# Editing a minibinder against a HicA family toxin

The target was a type II toxin-antitoxin system HicA family toxin from an Anaerolineales bacterium.

Target sequence: MTQQEKLRRRLEQTPKTIRFEDIDRLLKAHGFQVRQPRSGSSHHFYKRGRIAVSVPRRRPYVLPIYVKLVLEAIDRAEKEANDD

Starting binder sequence: SEEEEEEEEEEEEEKLLKEIEELEERVKKAIKEKKFSEEILEALVKVEQRIAQLMLDPENVTERLEKLLERIDELIEEYADKKEEAEEEEEEQ

Structure prediction before any mutation:
């Protein structure tokens, strides 16, 4: 099992214990480009094609709703790339 | 035209504010009555993501949008924390 596959499984199986850095790593591995907002904002904006998701930094873990959004964004981005 | 674009941005911000105010009332009621739902959390995050999408273009970023983003993010944090607290209390009882 690859590092990406292990990380994705963690997001799926234990969403309450996912760090922001894990989110950032997985999205980048799936081809999302990050655009950090101007100073003062905790949001990191990720975009791949038409698919975008914004994730606020939170410690020690991100809220599980964002883990869900990230997984959905990855799935939609992969589906969009295959449909082209 | 530039004037049409500015007017459309102000209309979107006003629509977002109105949606946030409605969600604040739903959250306040849900917390008071301890009747939490994932649907409220999803609605909050949907509005947040719409604001974040607008802010991807630096030319759309205004002080008002930044304050709306902060406002909805605080509401999400409060709701999610209270929802988790309520779920833990039910499990212990």
């Amino acid at each position: 099992m690859t590092q990406q596959e292990k990380l994705r499984r963690r997001l799926e199986q234990t969403p309450k214990t996912i760090r922001f850095e894990d989110i950032d790593r997985l999205l980048k591995a799936h081809g999302f480009q990050v655009r950090q907002p101007r100073s003062g904002s905790s949001h990191h904006f990720y975009k791949r094609g038409r698919i975008a998701v914004s994730v606020p930094r939170r410690r020690p873990y991100v809220l599980p709703i964002y883990v869900k959004l990230v997984l959905e964004a990855i799935d939609r981005a992969e589906k969009e790339a295959n449909d082209d | 035209s530039e004037e049409e674009e500015e007017e459309e941005e102000e209309e979107e911000e006003e629509k977002l504010l109105k949606e946030i105010e409605e969600l604040e009332e739903r959250v306040k009621k849900a917390i008071k009555e301890k009747k939490f739902s994932e649907e409220i959390l999803e609605a909050l995050v949907k509005v947040e993501q719409r604001i974040a999408q607008l802010m991807l273009d630096p030319e759309n970023v205004t002080e008002r949008l930044e304050k709306l983003l902060e406002r909805i993010d605080e509401l999400i944090e409060e709701y999610a924390d209270k929802k988790e607290e309520a779920e833990e209390e039910e499990e212990e009882q």

All structures and binding outcomes here were predicted by computation, and none was measured.

## 1. Positions 41, 48 and 80

L41->Y/E48->I/A80->L was expected to reduce affinity relative to the starting design, which remained the reference (the best design so far). In binder helix 2, E48 had hydrogen-bonded to target H43 and Y66, which isoleucine's side chain could not do. Y41 gained a hydrogen bond to the backbone of target I65, and L80, in helix 3, still met target L63. The binder shifted, also losing Q49's hydrogen bond to target S54 and D81's salt bridge to target R58.

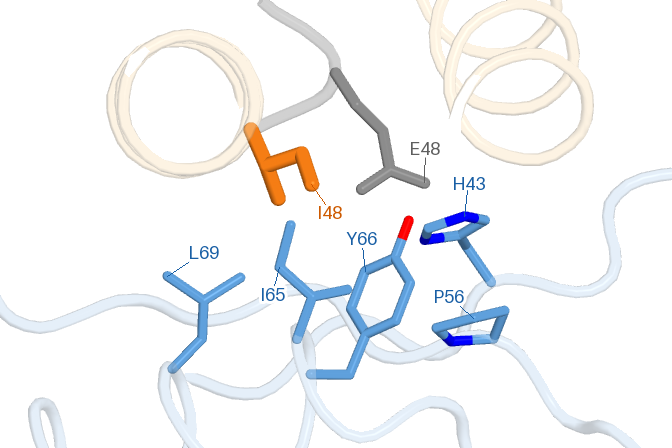
E48->I near target H43, Y66 and L69, with the old side chain gray, the new one orange and target residues blue. In every panel, a dashed line is a polar contact in that particular model; a bond that most other predictions lack is treated as absent in the text.

## 2. Positions 48, 49 and 52

Predicted affinity fell with E48->N/Q49->S/A52->K. The shorter N48 lost the hydrogen bonds to target H43 and Y66, and S49 gave up glutamine's bond to the backbone of target S54. K52 spread across target F45, A52, V53 and S54, but the binder moved and E42 lost its salt bridge to target K68. Polarity without sufficient reach seemed inadequate at 48 and 49.

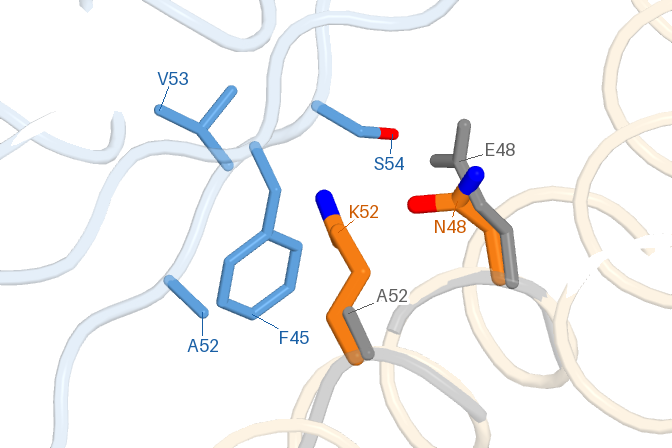
A52->K and E48->N near target F45, A52, V53 and S54, with the old binder laid onto the new pose.

## 3. Positions 41, 69 and 77

L41->F/L69->E/E77->W was expected to reduce affinity sharply. F41 touched target L63 as well as I65. In helix 3, E69 exchanged leucine's contact with target H43 for a salt bridge to target R38, while W77 lay against target R58 without glutamate's complementary charge. Either loss could have outweighed the new contacts.

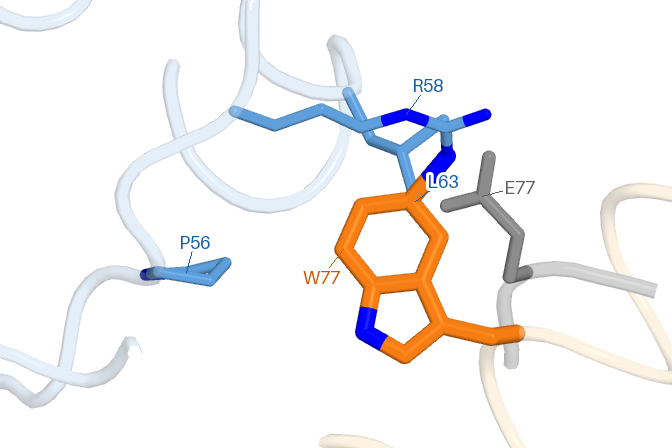
E77->W beside target P56, R58 and L63.

## 4. Positions 38, 73, 76 and 84

The variant E38->D/D73->S/I76->T/E84->G lowered expected affinity. S73 kept a hydrogen bond to target H43 but lost aspartate's packing there, and the other edited positions had made little or no target contact. These small differences did not readily explain the result, although glycine and threonine may have destabilized helix 3.

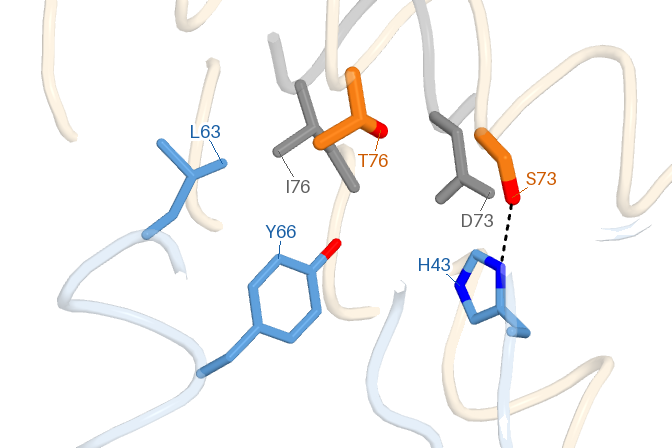
D73->S and I76->T near target H43, L63 and Y66.

## 5. Positions 41, 49, 77 and 84

A large loss of affinity was predicted for L41->M/Q49->F/E77->R/E84->I. F49 touched target A52 in place of glutamine's hydrogen bond to the S54 backbone. R77 put a positive charge beside target R58, presumably turning attraction into repulsion. M41 preserved the contact with target I65, and position 84 stayed clear of the interface.

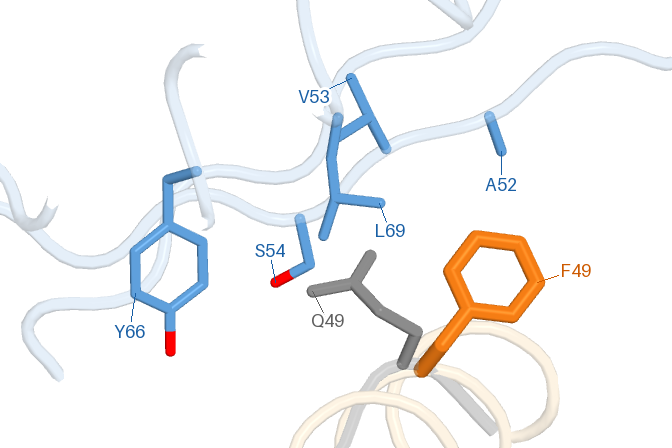
Q49->F near target A52, V53, S54 and L69.

## 6. Positions 45, 52 and 69

V45->E/A52->L/L69->K left expected affinity essentially unchanged, and the reference stood. E45 lost valine's contact with target I65 and approached the like-charged target E72. L52 covered target F45, A52, V53 and S54, and K69 hydrogen-bonded to that serine. In the shifted pose, such gains may have offset the loss of E42's salt bridge and E48's bond to target H43.

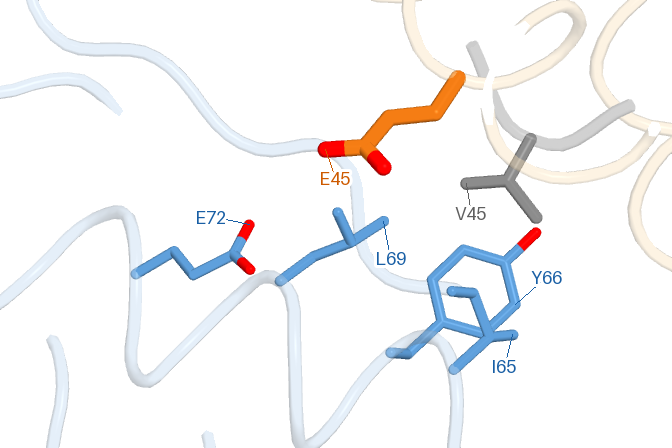
V45->E among target I65, Y66, L69 and E72.

## 7. Positions 4, 53, 56 and 69

E4->A/Q53->K/L56->M/L69->F was expected to enhance affinity, and all four edits passed into the new reference. In helix 2, L56 had touched target F45, whereas the longer, flexible M56 also reached target K47 and A52. F69 retained the contact with target H43 and added F45. K53 only grazed target R50, and A4, in helix 1, lay outside the interface. Broader nonpolar coverage of the target's strands was a plausible cause, though no edit was tested alone.

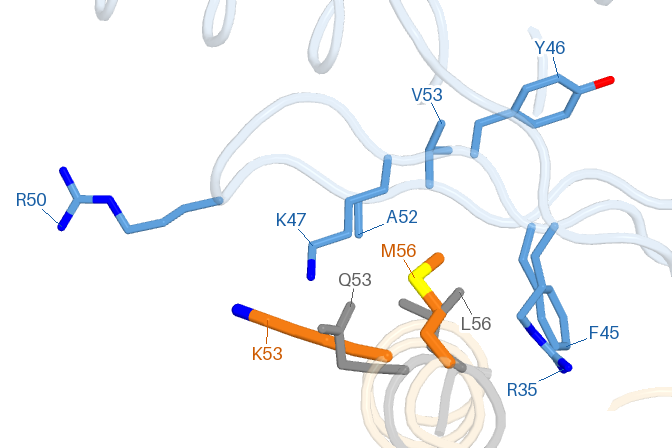
L56->M and Q53->K near target F45, K47, R50 and A52.

## 8. Positions 53, 56 and 77

Expected affinity dropped steeply with K53->L/M56->K/E77->A. K56 made a backbone hydrogen bond to target R35, but lost methionine's packing and brought its charge close to target K47. A77 abandoned the salt bridge to target R58, while L53 remained peripheral. Electrostatics had probably worsened at two separate sites.

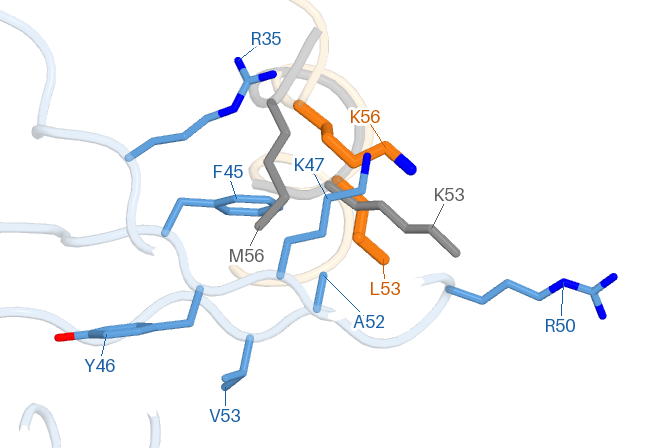
M56->K and K53->L near target R35, F45, K47 and A52.

## 9. Positions 48, 49 and 77

E48->S/Q49->V/E77->Y was expected to reduce affinity greatly. S48 and V49 were apparently too short to maintain the hydrogen bonds to target H43, Y66 and S54. Y77 rested against target P56, R58 and L63 but made no salt bridge. Elsewhere, E42 lost its pairing with target K68, and V45 lost contact with target Y66 and L69.

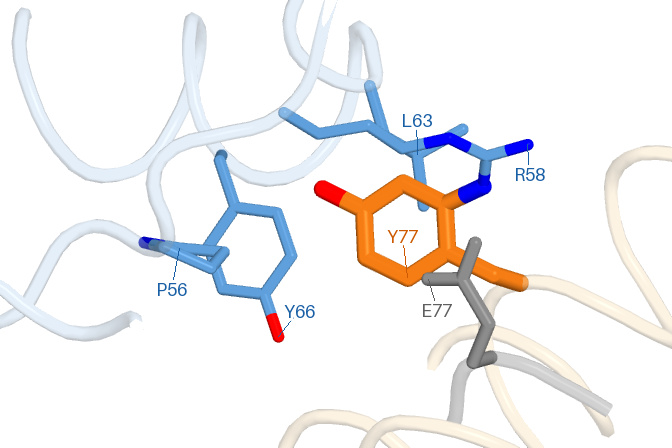
E77->Y against target P56, R58 and L63.

## 10. Positions 48, 49, 66 and 69

For E48->L/Q49->M/E66->R/F69->Y, the prediction was much weaker binding. L48 touched target Y66 and M49 touched target V53 and L69, but the hydrogen bonds from both positions disappeared. R66, in helix 3, placed a like charge beside target R38. Y69 kept its ring contacts and bonded to target S54, which evidently did not compensate.

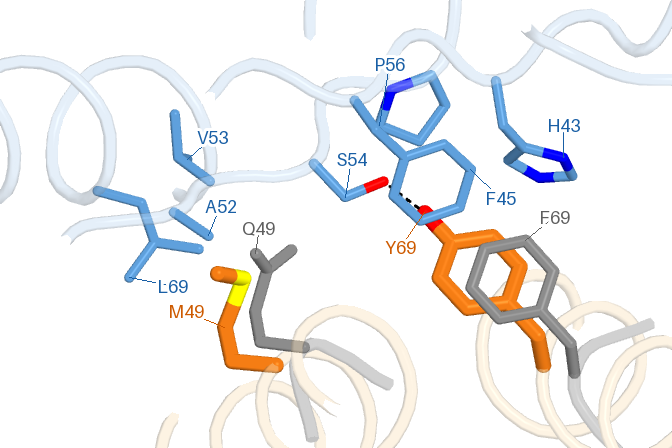
F69->Y and Q49->M near target H43, F45, V53, S54 and L69.

## 11. Positions 49, 52, 55 and 69

Q49->L/A52->E/M55->L/F69->Y markedly reduced predicted affinity. L49 lacked the hydrogen bond to target S54, and E52 set a carboxylate against the nonpolar ring of target F45. L55 and Y69 both left that ring and touched target R38, with Y69 also bonding to target H43. M56 lost target K47 and A52 as well, so poorer packing across the strands probably contributed.

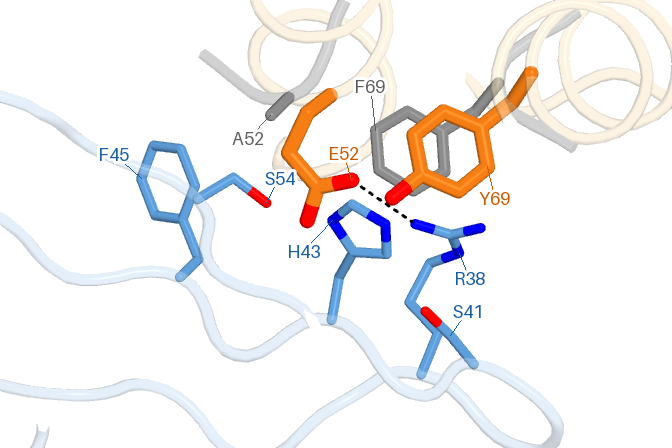
F69->Y and A52->E near target R38, H43, F45 and S54.

## 12. Positions 52, 53 and 56

A52->I/K53->W/M56->W was expected to reduce affinity. I52 added target S54 to its F45 contact, and the formerly peripheral position 53 now covered target K47, R50 and A52. W56 met target R35, F45, Y46 and K47, though it lost target A52. These generally broader contacts did not explain the decline, but they showed that added bulk did not guarantee a better prediction.

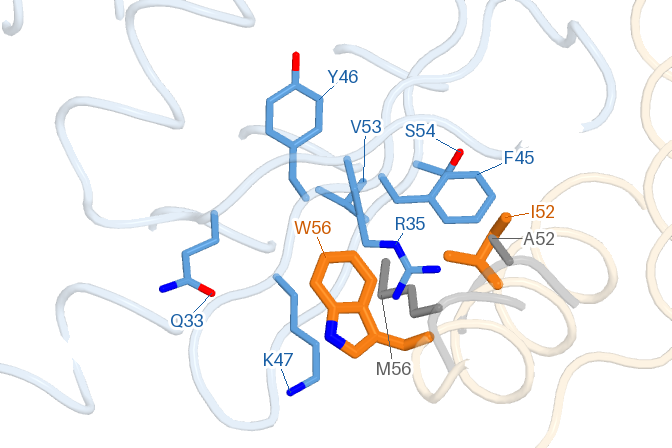
M56->W and A52->I near target R35, F45, Y46, K47 and S54.

## 13. Positions 41, 49, 55 and 56

With L41->M/Q49->V/M55->E/M56->R, expected affinity fell drastically. The binder could not be placed reliably, so its new contacts were unknown. In the reference, L41 had touched target I65, Q49 had bonded to target S54, and both methionines had lain against target F45. Removing that hydrogen bond while putting charges by the ring may have disrupted the interface.

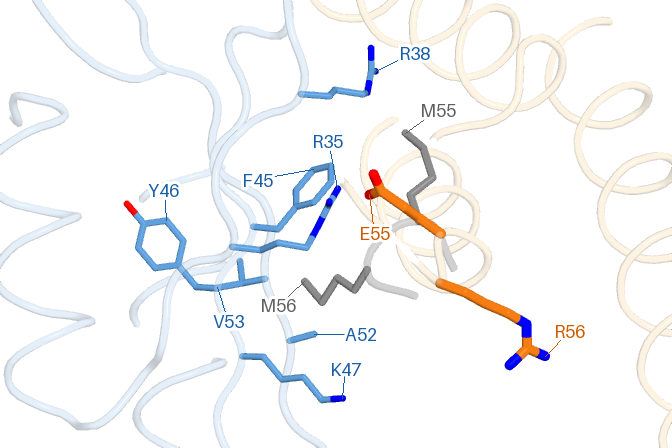
M56->R and M55->E near target R35, R38, F45 and K47, with the variant laid onto the reference pose.

## 14. Positions 38, 48, 55 and 70

E38->P/E48->S/M55->V/E70->I was predicted to bind far more weakly. S48 again lost the hydrogen bonds to target H43 and Y66. The short V55 only brushed target P37, giving up methionine's contact with target F45 and the backbone bond to target R35. Neither P38 nor I70 engaged the target, although proline could have disturbed helix 2.

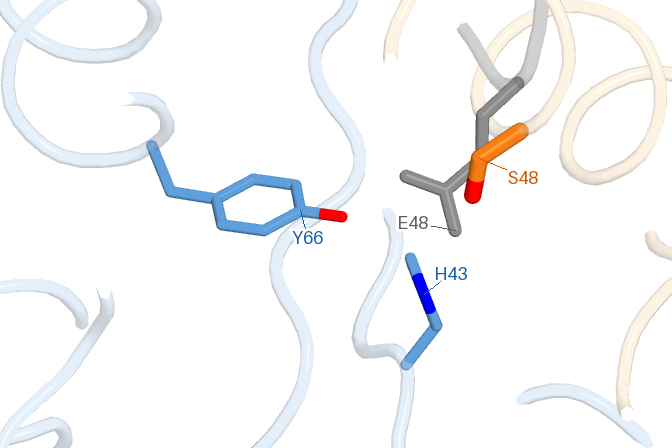
E48->S beside target H43 and Y66.

## 15. Positions 48, 53, 66 and 77

Affinity was expected to decline with E48->N/K53->H/E66->K/E77->L. N48 kept the hydrogen bond to target Y66 but lost H43, making asparagine only a partial substitute. L77 replaced the salt bridge with packing against target R58 and L63. H53 and K66 made only glancing contacts, so the lost polar interactions were the likelier cause.

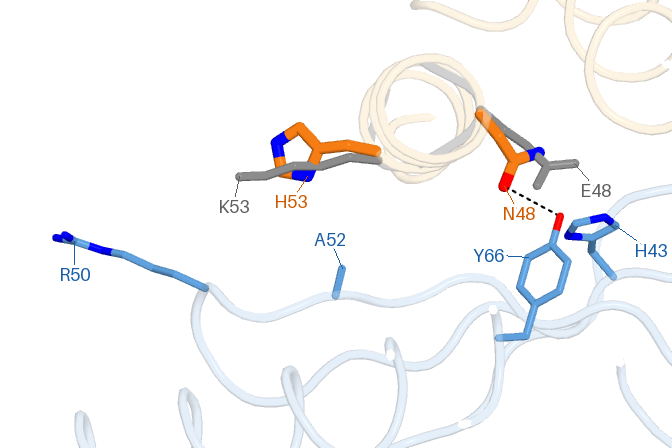
E48->N and K53->H near target H43, R50, A52 and Y66.

## 16. Positions 73, 76 and 92

D73->S/I76->V/E92->A enhanced predicted affinity and became the reference, carrying forward these three helix 3 edits. S73 lost the hydrogen bond to target H43, V76 skimmed target Y66 as isoleucine had, and A92 made no contact. Binder E48 regained its packing against target Y66, perhaps helped by smaller neighbors, but the contacts offered no firm explanation. D73->S had also appeared in variant 4, with the opposite outcome, so it could not be credited alone.

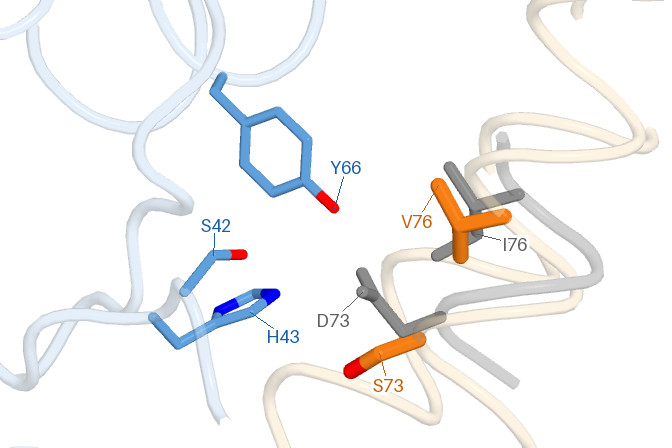
D73->S and I76->V near target S42, H43 and Y66.

## 17. Positions 49, 66, 69 and 77

Q49->Y/E66->Q/F69->L/E77->D was expected to reduce affinity. The binder adopted a different pose, in which Y49 lay against target I65 and L69 without bonding to S54. The neutral Q66 lost the salt bridge that E66 made to target R38 in the current reference, and binder L69 kept target H43 but lost F45. D77 still paired with target R58, suggesting that the cost arose elsewhere.

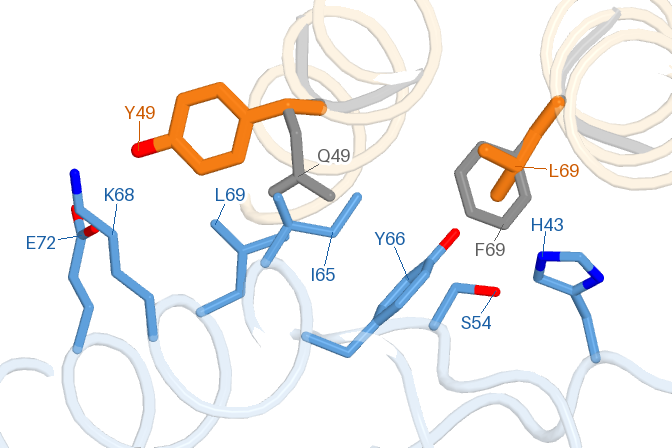
Q49->Y and F69->L near target H43, S54, I65 and L69, with the old binder laid onto the new pose.

## 18. Positions 42, 48, 66 and 81

E42->L/E48->Y/E66->K/D81->N brought a severe drop in expected affinity. Y48 hydrogen-bonded to target H43 and S54 and packed broadly, though it lost the bond to target Y66. L42, K66 and N81 removed the salt bridges to target K68, R38 and R58, respectively, with N81 retaining a hydrogen bond. Losing so much charge complementarity probably outweighed anything the tyrosine added.

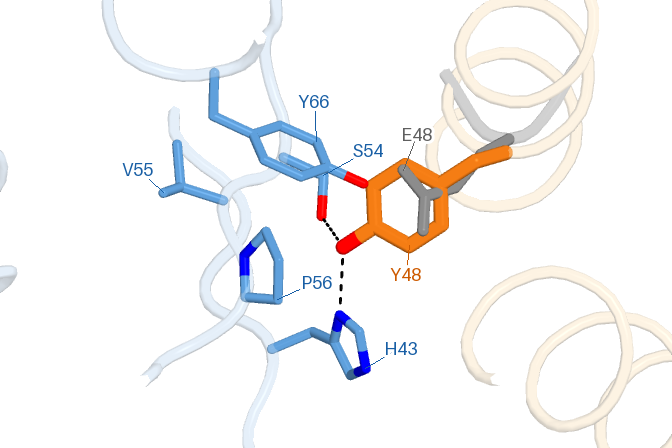
E48->Y among target H43, S54, P56 and Y66.

## What the predictions favored

The best design overall was variant 16, which differed from the start by E4->A/Q53->K/L56->M/L69->F/D73->S/I76->V/E92->A and had a confidently predicted interface.

Final binder sequence: SEEAEEEEEEEEEEKLLKEIEELEERVKKAIKEKKFSEEILEALVKVEQRIAKLMMDPENVTERLEKLFERISELVEEYADKKEEAEEEEEAQ

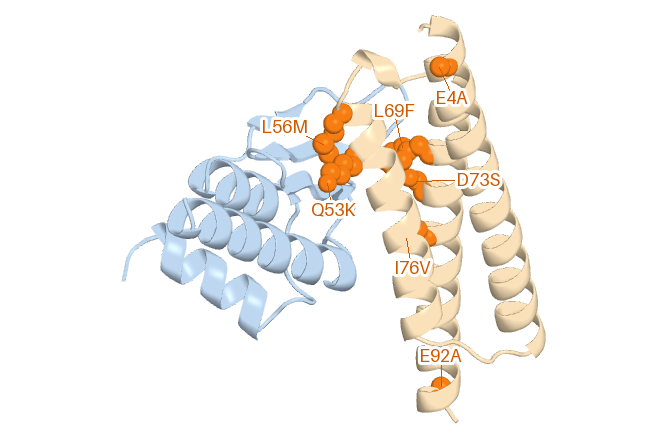
The final complex, with the target pale blue, the binder pale orange and side chains that differ from the start shown as orange spheres.

Because edits always came in groups, the preferences at individual positions were inferences. The predictions favored long polar side chains at the center of the interface: binder E48 bonding to target H43 and Y66, and Q49 bonding to the backbone of target S54. Every variant that replaced either was expected to bind more weakly.

Around this pair, they favored nonpolar side chains. Binder A52, M55, M56 and F69 surrounded target F45, L41 and V45 met the target helix at I65, and A80 touched target L63. At the edges they favored acids, with binder E42 facing target K68, E66 facing R38, and E77 and D81 facing R58.

The changes to avoid were shortening or removing the polar groups at 48 and 49, trading salt bridges for bulk, and placing positive charges near target R38, K47 or R58. Charged replacements for the two methionines and tryptophans at 53 and 56 also went with weaker predicted binding.